# Shaping a minibinder against a cupin domain protein

Our target is a cupin domain protein from Peptoniphilus: MNPLFKGGDVATLKELITYEADTVAKKEIASNAGMKLILMAFDTGEKLSPHRAPANAILTILEGEGKVDYEGDAHELKAGDMIYFEEGGLHSVEAKGKMKMALMLMA

Our starting design is a minibinder of 94 residues: RRVEVTDENGLTLVATGDDDGSVEISVWYEGKKRYPTFMLAPLNADNLRKFLDENEDVIVDEVAKDASAEEKAEITADFRALKERLIAAVRAAE

Computed backbone of the complex, before any changes:
């Protein structure tokens, strides 16, 4: 386990990561043998190009809006929305404005 | 932590390892970043080969989305050659 937190710590996920100009910022905030929890912050219009999920995963929008393509279907998502990926699932992520998301990988 | 290979046709593969055990992957063509993503695994030759092999078709499709079928075939061959060079460079540094 990454010792970023101890028991009883309270955090607001979107406050743990800061936008970086013209890129996608990324920060792993927790992990163990069965999971990783990663935050990403997209500057306006930034994207992750299509690729296959390395594990089952939950993607949750923390603030802003984005488009997620999954296995050929487009989904427009906003803060509070989630989408589930199966291992091997082909997906891409594109921010419409500035956007923050959390990605939980589950072994 | 950054490894980059480029050919004479303007195709460039870049892998940059992050402190959290993941890798920024980008593919550039004609001076433009055509394929930005992350490989959520440590930067080593075995992981890089798995990622690039598993995603070759989608990488080439994205890089070559506006290209003719003939140009796309050339990009595919170039990508495969650069993939081997990138993997070899990473392995040599292990």
């Amino acid at each position: 386990m990454n010792p970023l937190f101890k028991g009883g710590d309270v955090a607001t996920l979107k406050e743990l990561i800061t936008y970086e100009a013209d890129t996608v910022a990324k920060k792993e905030i927790a992990s163990n043998a069965g999971m990783k929890l990663i935050l990403m912050a997209f500057d306006t219009g930034e994207k992750l190009s299509p690729h296959r999920a390395p594990a089952n995963a939950i993607l949750t929008i923390l603030e802003g809006e984005g488009k997620v393509d999954y296995e050929g279907d487009a989904h427009e998502l906003k803060a509070g929305d989630m989408i589930y990926f199966e291992e091997g699932g082909l997906h891409s992520v594109e921010a419409k404005g500035k956007m923050k998301m959390a990605l939980m990988l589950m072994a | 932590r950054r490894v980059e290979v480029t050919d004479e046709n303007g195709l460039t593969l870049v892998a940059t390892g992050d402190d959290d055990g993941s890798v920024e992957i980008s593919v550039w063509y004609e001076g433009k970043k055509r394929y930005p993503t992350f490989m959520l695994a440590p930067l080593n030759a075995d992981n890089l080969r798995k990622f690039l092999d598993e995603n070759e078709d989608v990488i080439v499709d994205e890089v070559a989305k506006d290209a003719s079928a003939e140009e796309k075939a050339e990009i595919t061959a170039d990508f495969r050659a650069l993939k081997e060079r990138l993997i070899a460079a990473v392995r040599a540094a292990e």

Let's begin with the site, which is mostly strands. The binder's fourth strand pairs with the backbone of target Ser49 and lays side chains on a hydrophobic patch that includes Ile38, Met40 and Leu48. Acidic binder residues meet target Lys26, while the binder's first helix runs past target His51, Arg52 and Leu90.

Nothing here is measured in a lab: every structure and outcome is computed. We compare each design with the template, the best one so far.

## 1. Binder Arg34

Histidine in place of Arg34 is predicted to weaken binding to the target. Either residue, on the fourth strand, only grazes target Ser49. Elsewhere, target Lys26 loses its salt bridge with binder Asp18 and its hydrogen bond with Ser22, so the cost may be indirect.

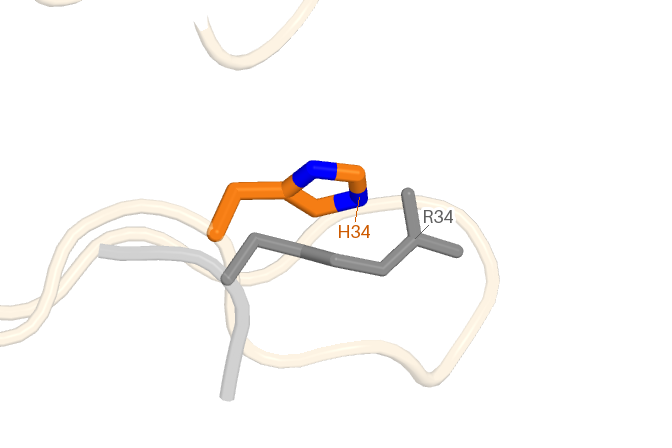
Histidine in place of Arg34, with the old side chain gray and the new one orange; target residues, blue when drawn, are too distant here. Each close-up shows one of several predicted models, with close polar atoms joined by dashes; some don't hold up in repeat predictions, and the text doesn't count them.

## 2. Binder Lys32

Our summary for glutamate in place of Lys32: a neutral change in predicted binding. Neither residue keeps a contact with the target from this fourth-strand position, which probably explains why reversing the charge matters little. We keep Lys32.

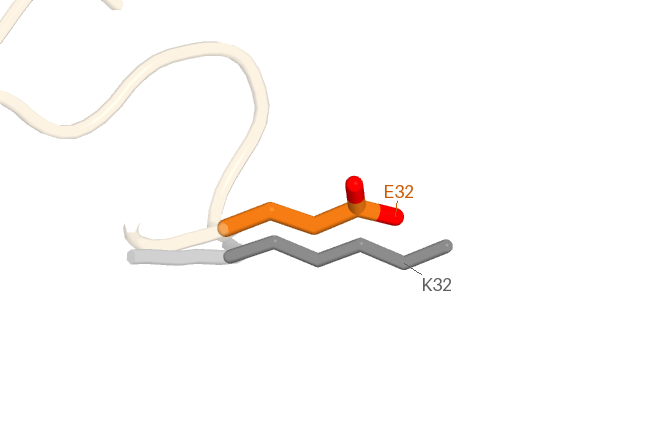
Glutamate in place of Lys32, with no target residue near enough to draw.

## 3. Binder Glu62

Our model estimates that isoleucine in place of Glu62 greatly diminishes binding. From the first helix, glutamate forms a salt bridge with target Lys47, which isoleucine cannot do. That loss might contribute, but the new complex is too uncertain for us to read its contacts.

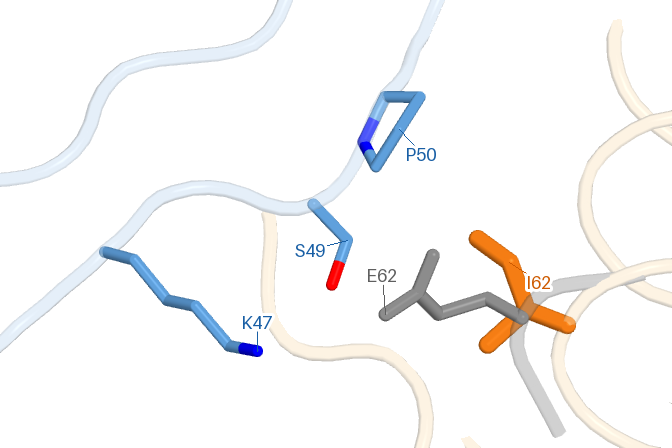
Isoleucine in place of Glu62, with target Lys47, Ser49 and Pro50.

## 4. Binder Phe38

The variant with tyrosine in place of Phe38 is expected to keep about the template's affinity. On the fourth strand, phenylalanine rests against target Val24, Lys26, Met40 and Leu48. Tyrosine adds a hydrogen bond to the Val24 backbone but leaves Met40, perhaps an even trade. Binder Glu62 also loses its salt bridge, so that bridge seems dispensable. The starting design remains our template.

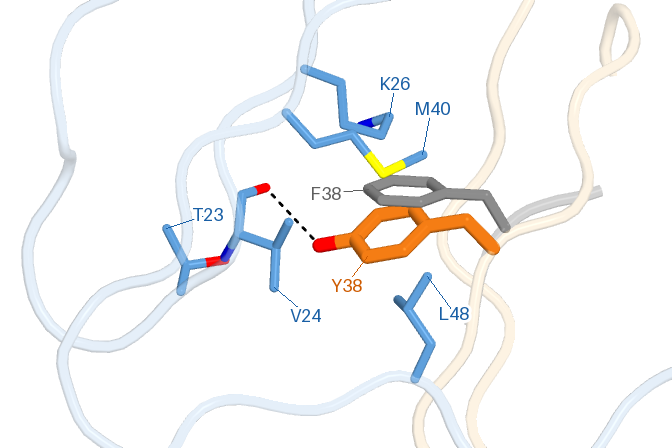
Tyrosine in place of Phe38, with target Val24, Lys26, Met40 and Leu48.

## 5. Binder Phe38

Now the binder gets leucine in place of Phe38, and what follows is a predicted enhancement of binding. Leucine gives up target Val24 but still meets Lys26, Met40 and Leu48. Binder Pro36 and Thr37 gain hydrogen bonds to target Ser49, and binder Glu24 takes over from Asp20 in a salt bridge with target Lys26. A smaller hydrophobic side chain may let the strand settle better. This becomes the template.

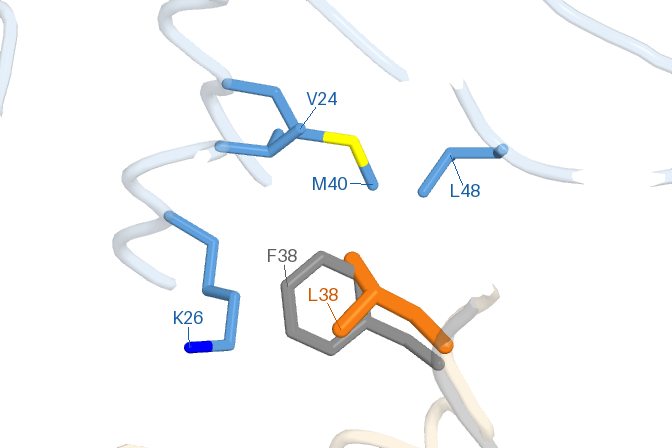
Leucine in place of Phe38, with target Val24, Lys26, Met40 and Leu48.

## 6. Binder Leu40

Alanine in place of Leu40 strengthens modelled binding. This fourth-strand position gives up packing against target Ile38 and Leu105, and its backbone now hydrogen-bonds to target Lys36. Binder Gly21 also bonds to that lysine, and Ser22 to target Lys26. Removing bulk plausibly lets these polar groups approach. We carry Ala40 forward.

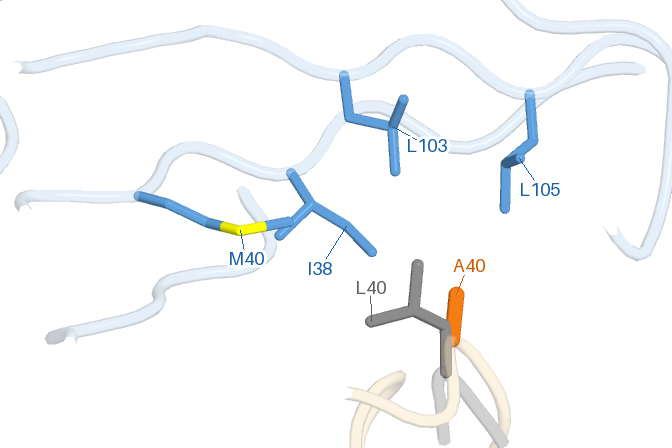
Alanine in place of Leu40, with target Ile38, Met40, Leu103 and Leu105.

## 7. Binder Arg34

The summary for methionine in place of Arg34: a large predicted setback. Like arginine, methionine hardly reaches target Ser49, so local contacts don't explain it. The hydrogen bonds just gained by binder Gly21 and Ser22 disappear, suggesting that arginine supports the binder's shape or placement.

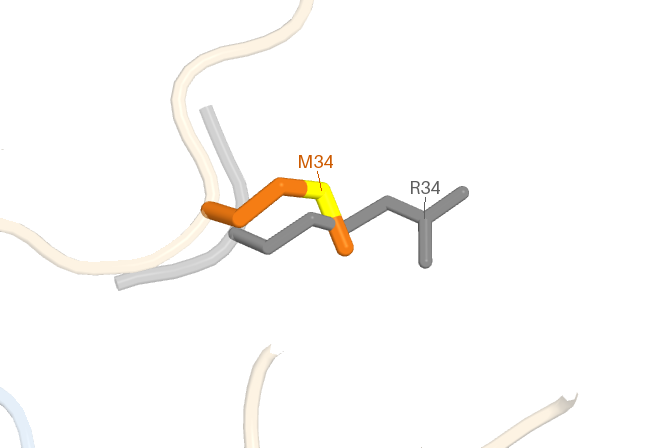
Methionine in place of Arg34, with no target residue in range.

## 8. Binder Glu54 and Asn55

Our model estimates that valine in place of Glu54, together with glutamate in place of Asn55, sharply diminishes binding. On the first helix, Val54 largely loses the old contact with target Arg52. Glu55 keeps asparagine's contact with target His51 and its hydrogen bond to the Arg52 backbone, and adds packing against Arg52. Farther off, binder Ser22 and Glu24 lose contacts with target Lys26. We can't apportion the blame, and we keep neither mutation.

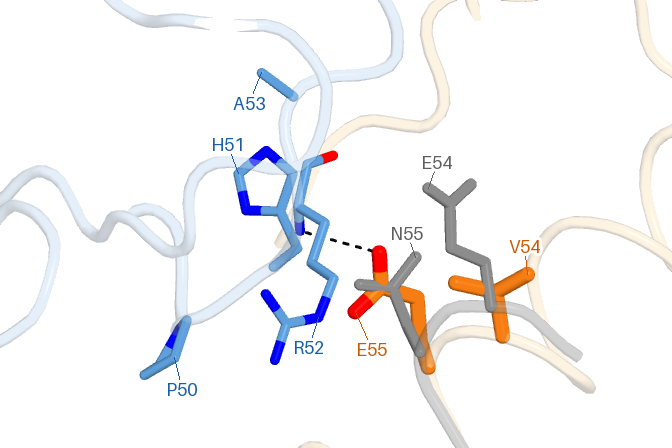
Valine in place of Glu54 and glutamate in place of Asn55, with target His51 and Arg52.

## 9. Binder Pro36

The variant with lysine in place of Pro36 is expected to gain affinity. Proline leans on target Lys47; lysine instead forms a salt bridge with target Glu46, while preserving the fourth strand's backbone pairing with target Ser49. The charge match probably helps, and lysine generally suits a strand better than proline does. Although binder Gly21 and Ser22 lose backbone hydrogen bonds, this becomes our template.

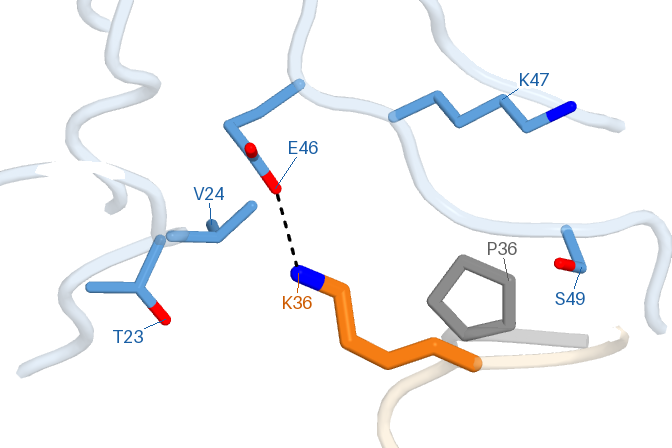
Lysine in place of Pro36, with target Glu46, Lys47 and Ser49.

## 10. Binder Ala41

We change the binder with aspartate in place of Ala41. What follows for computed binding is no net effect. This loop alanine scarcely meets target Lys36, whereas aspartate forms a salt bridge with it. Perhaps the attraction only repays the cost of shedding water. Ala41 stays.

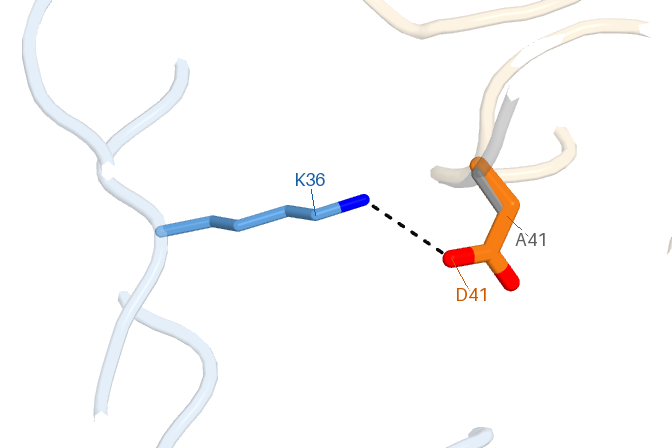
Aspartate in place of Ala41, with target Lys36.

## 11. Binder Val3

Isoleucine in place of Val3 leaves predicted binding essentially unchanged. Both are branched, strand-friendly residues, and neither engages the target steadily from the first strand. The template stands.

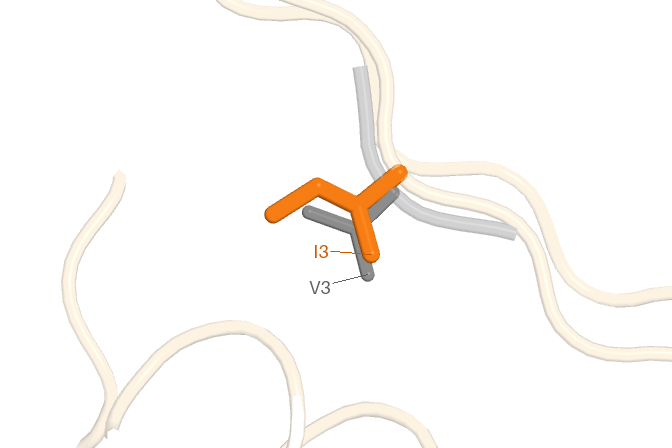
Isoleucine in place of Val3, with no target residue nearby.

## 12. Binder Val58

Our summary for alanine in place of Val58: a neutral change, as modelled. Valine, on the first helix, sits against target Pro50 and Leu90, while alanine only skims them and His51. That packing apparently contributes little. We keep valine.

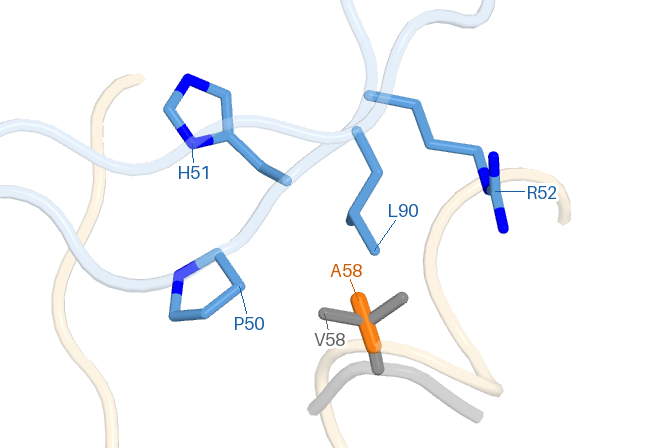
Alanine in place of Val58, with target Pro50, His51, Arg52 and Leu90.

## 13. Binder Ser22 and Glu24

Our model estimates that threonine in place of Ser22, with methionine in place of Glu24, boosts binding. Both sit on the third strand. Threonine keeps serine's hydrogen bond and packing with target Lys26, adds a backbone hydrogen bond to it, and reaches target Ile38. Methionine lies against Lys26, which glutamate only brushed. Lysine has a long hydrocarbon stem, so nonpolar company may suit it. We can't credit either mutation alone, and both enter the template.

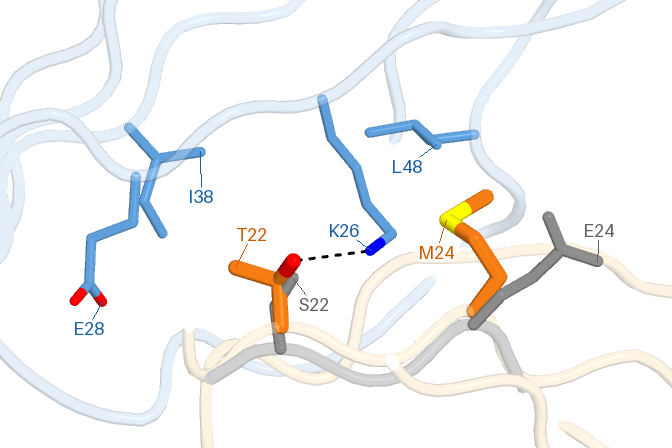
Threonine in place of Ser22 and methionine in place of Glu24, with target Lys26, Glu28, Ile38 and Leu48.

## 14. Binder Val23

The variant with tyrosine in place of Val23 is predicted to roughly match the template's affinity. Both residues make only glancing contact with target Lys26 from the third strand, so the ring seems to add no useful surface. Val23 remains.

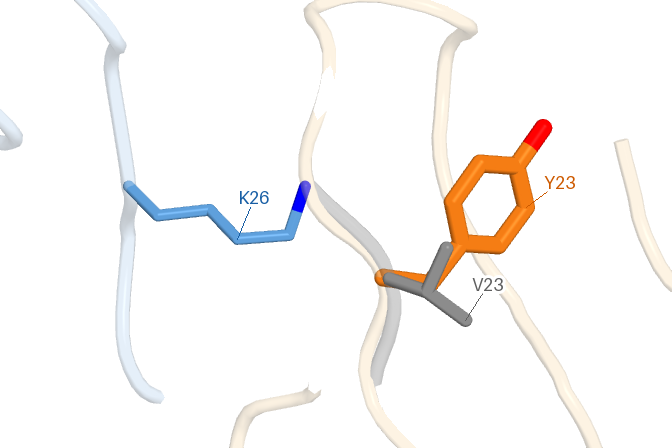
Tyrosine in place of Val23, with target Lys26.

## 15. Binder Tyr35 and Glu54

The binder receives threonine in place of Tyr35 and aspartate in place of Glu54. What follows for predicted binding is no net effect. On the fourth strand, threonine retains contact with target Ser49 but loses tyrosine's packing and hydrogen bond with Pro50. On the helix, either acid only grazes target Arg52. Binder Thr37 loses hydrogen bonds to target Ser49 and His51, while binder Met24 gains contact with target Leu48. These changes may offset one another, and we adopt neither mutation.

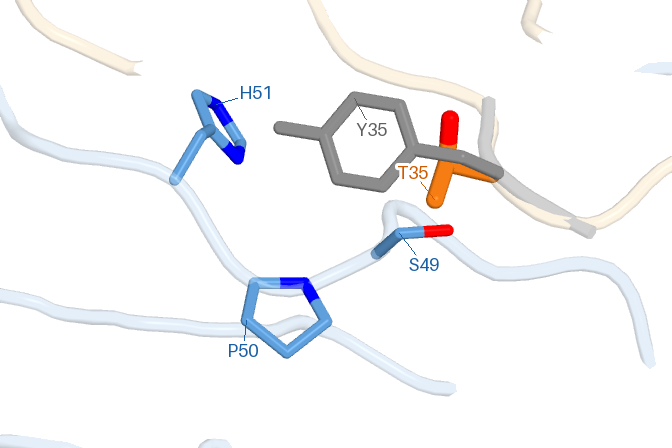
Threonine in place of Tyr35, with target Ser49, Pro50 and His51.

## 16. Binder Asn55

Threonine in place of Asn55 is predicted to weaken binding. From the helix, asparagine presses against target His51 and hydrogen-bonds to the Arg52 backbone. Threonine loses that bond and most of the packing, probably because it lacks the reach. We keep asparagine.

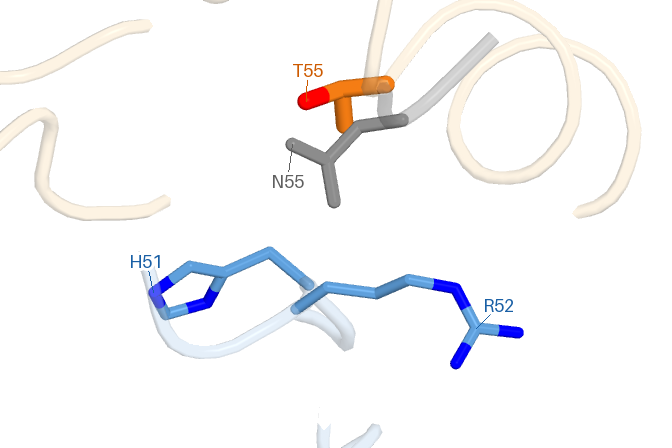
Threonine in place of Asn55, with target His51 and Arg52.

## What this target wants

The best design overall is design 13, carrying Thr22, Met24, Lys36, Leu38 and Ala40. Its interface is confidently modelled, and its predicted binding is far better than at the start.

Here is its sequence: RRVEVTDENGLTLVATGDDDGTVMISVWYEGKKRYKTLMAAPLNADNLRKFLDENEDVIVDEVAKDASAEEKAEITADFRALKERLIAAVRAAE

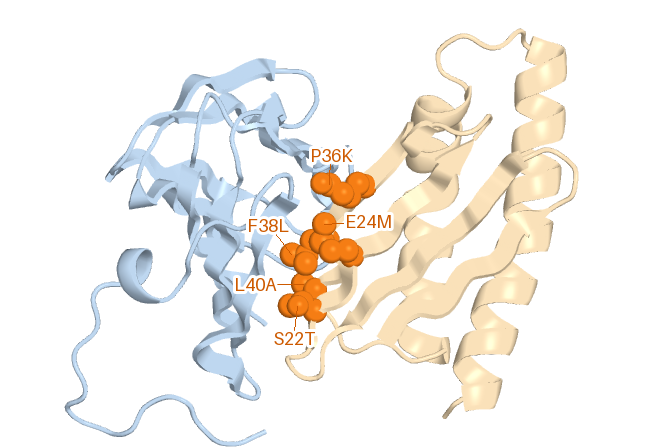
The whole final complex, with the target pale blue, the binder pale orange and side chains that differ from the start as orange spheres.

The predictions favor a fourth strand paired with target Ser49. Along it, they favor lysine at binder position 36, facing target Glu46; a medium-sized hydrophobic residue at 38, against target Lys26 and Met40; and a small one at 40, whose backbone meets target Lys36.

Around target Lys26, they favor mixed chemistry: binder Asp18 for charge, with Thr22 and Met24 together supplying hydrogen bonds and nonpolar packing. On the helix, they favor Asn55, reaching target His51 and the Arg52 backbone.

They advise against histidine or methionine at binder position 34, isoleucine at 62, threonine at 55, and valine at 54 combined with glutamate at 55. Finally, they give us no reason to chase every contact: an extra salt bridge from position 41 brings no predicted gain, while less bulk at 38 and 40 does.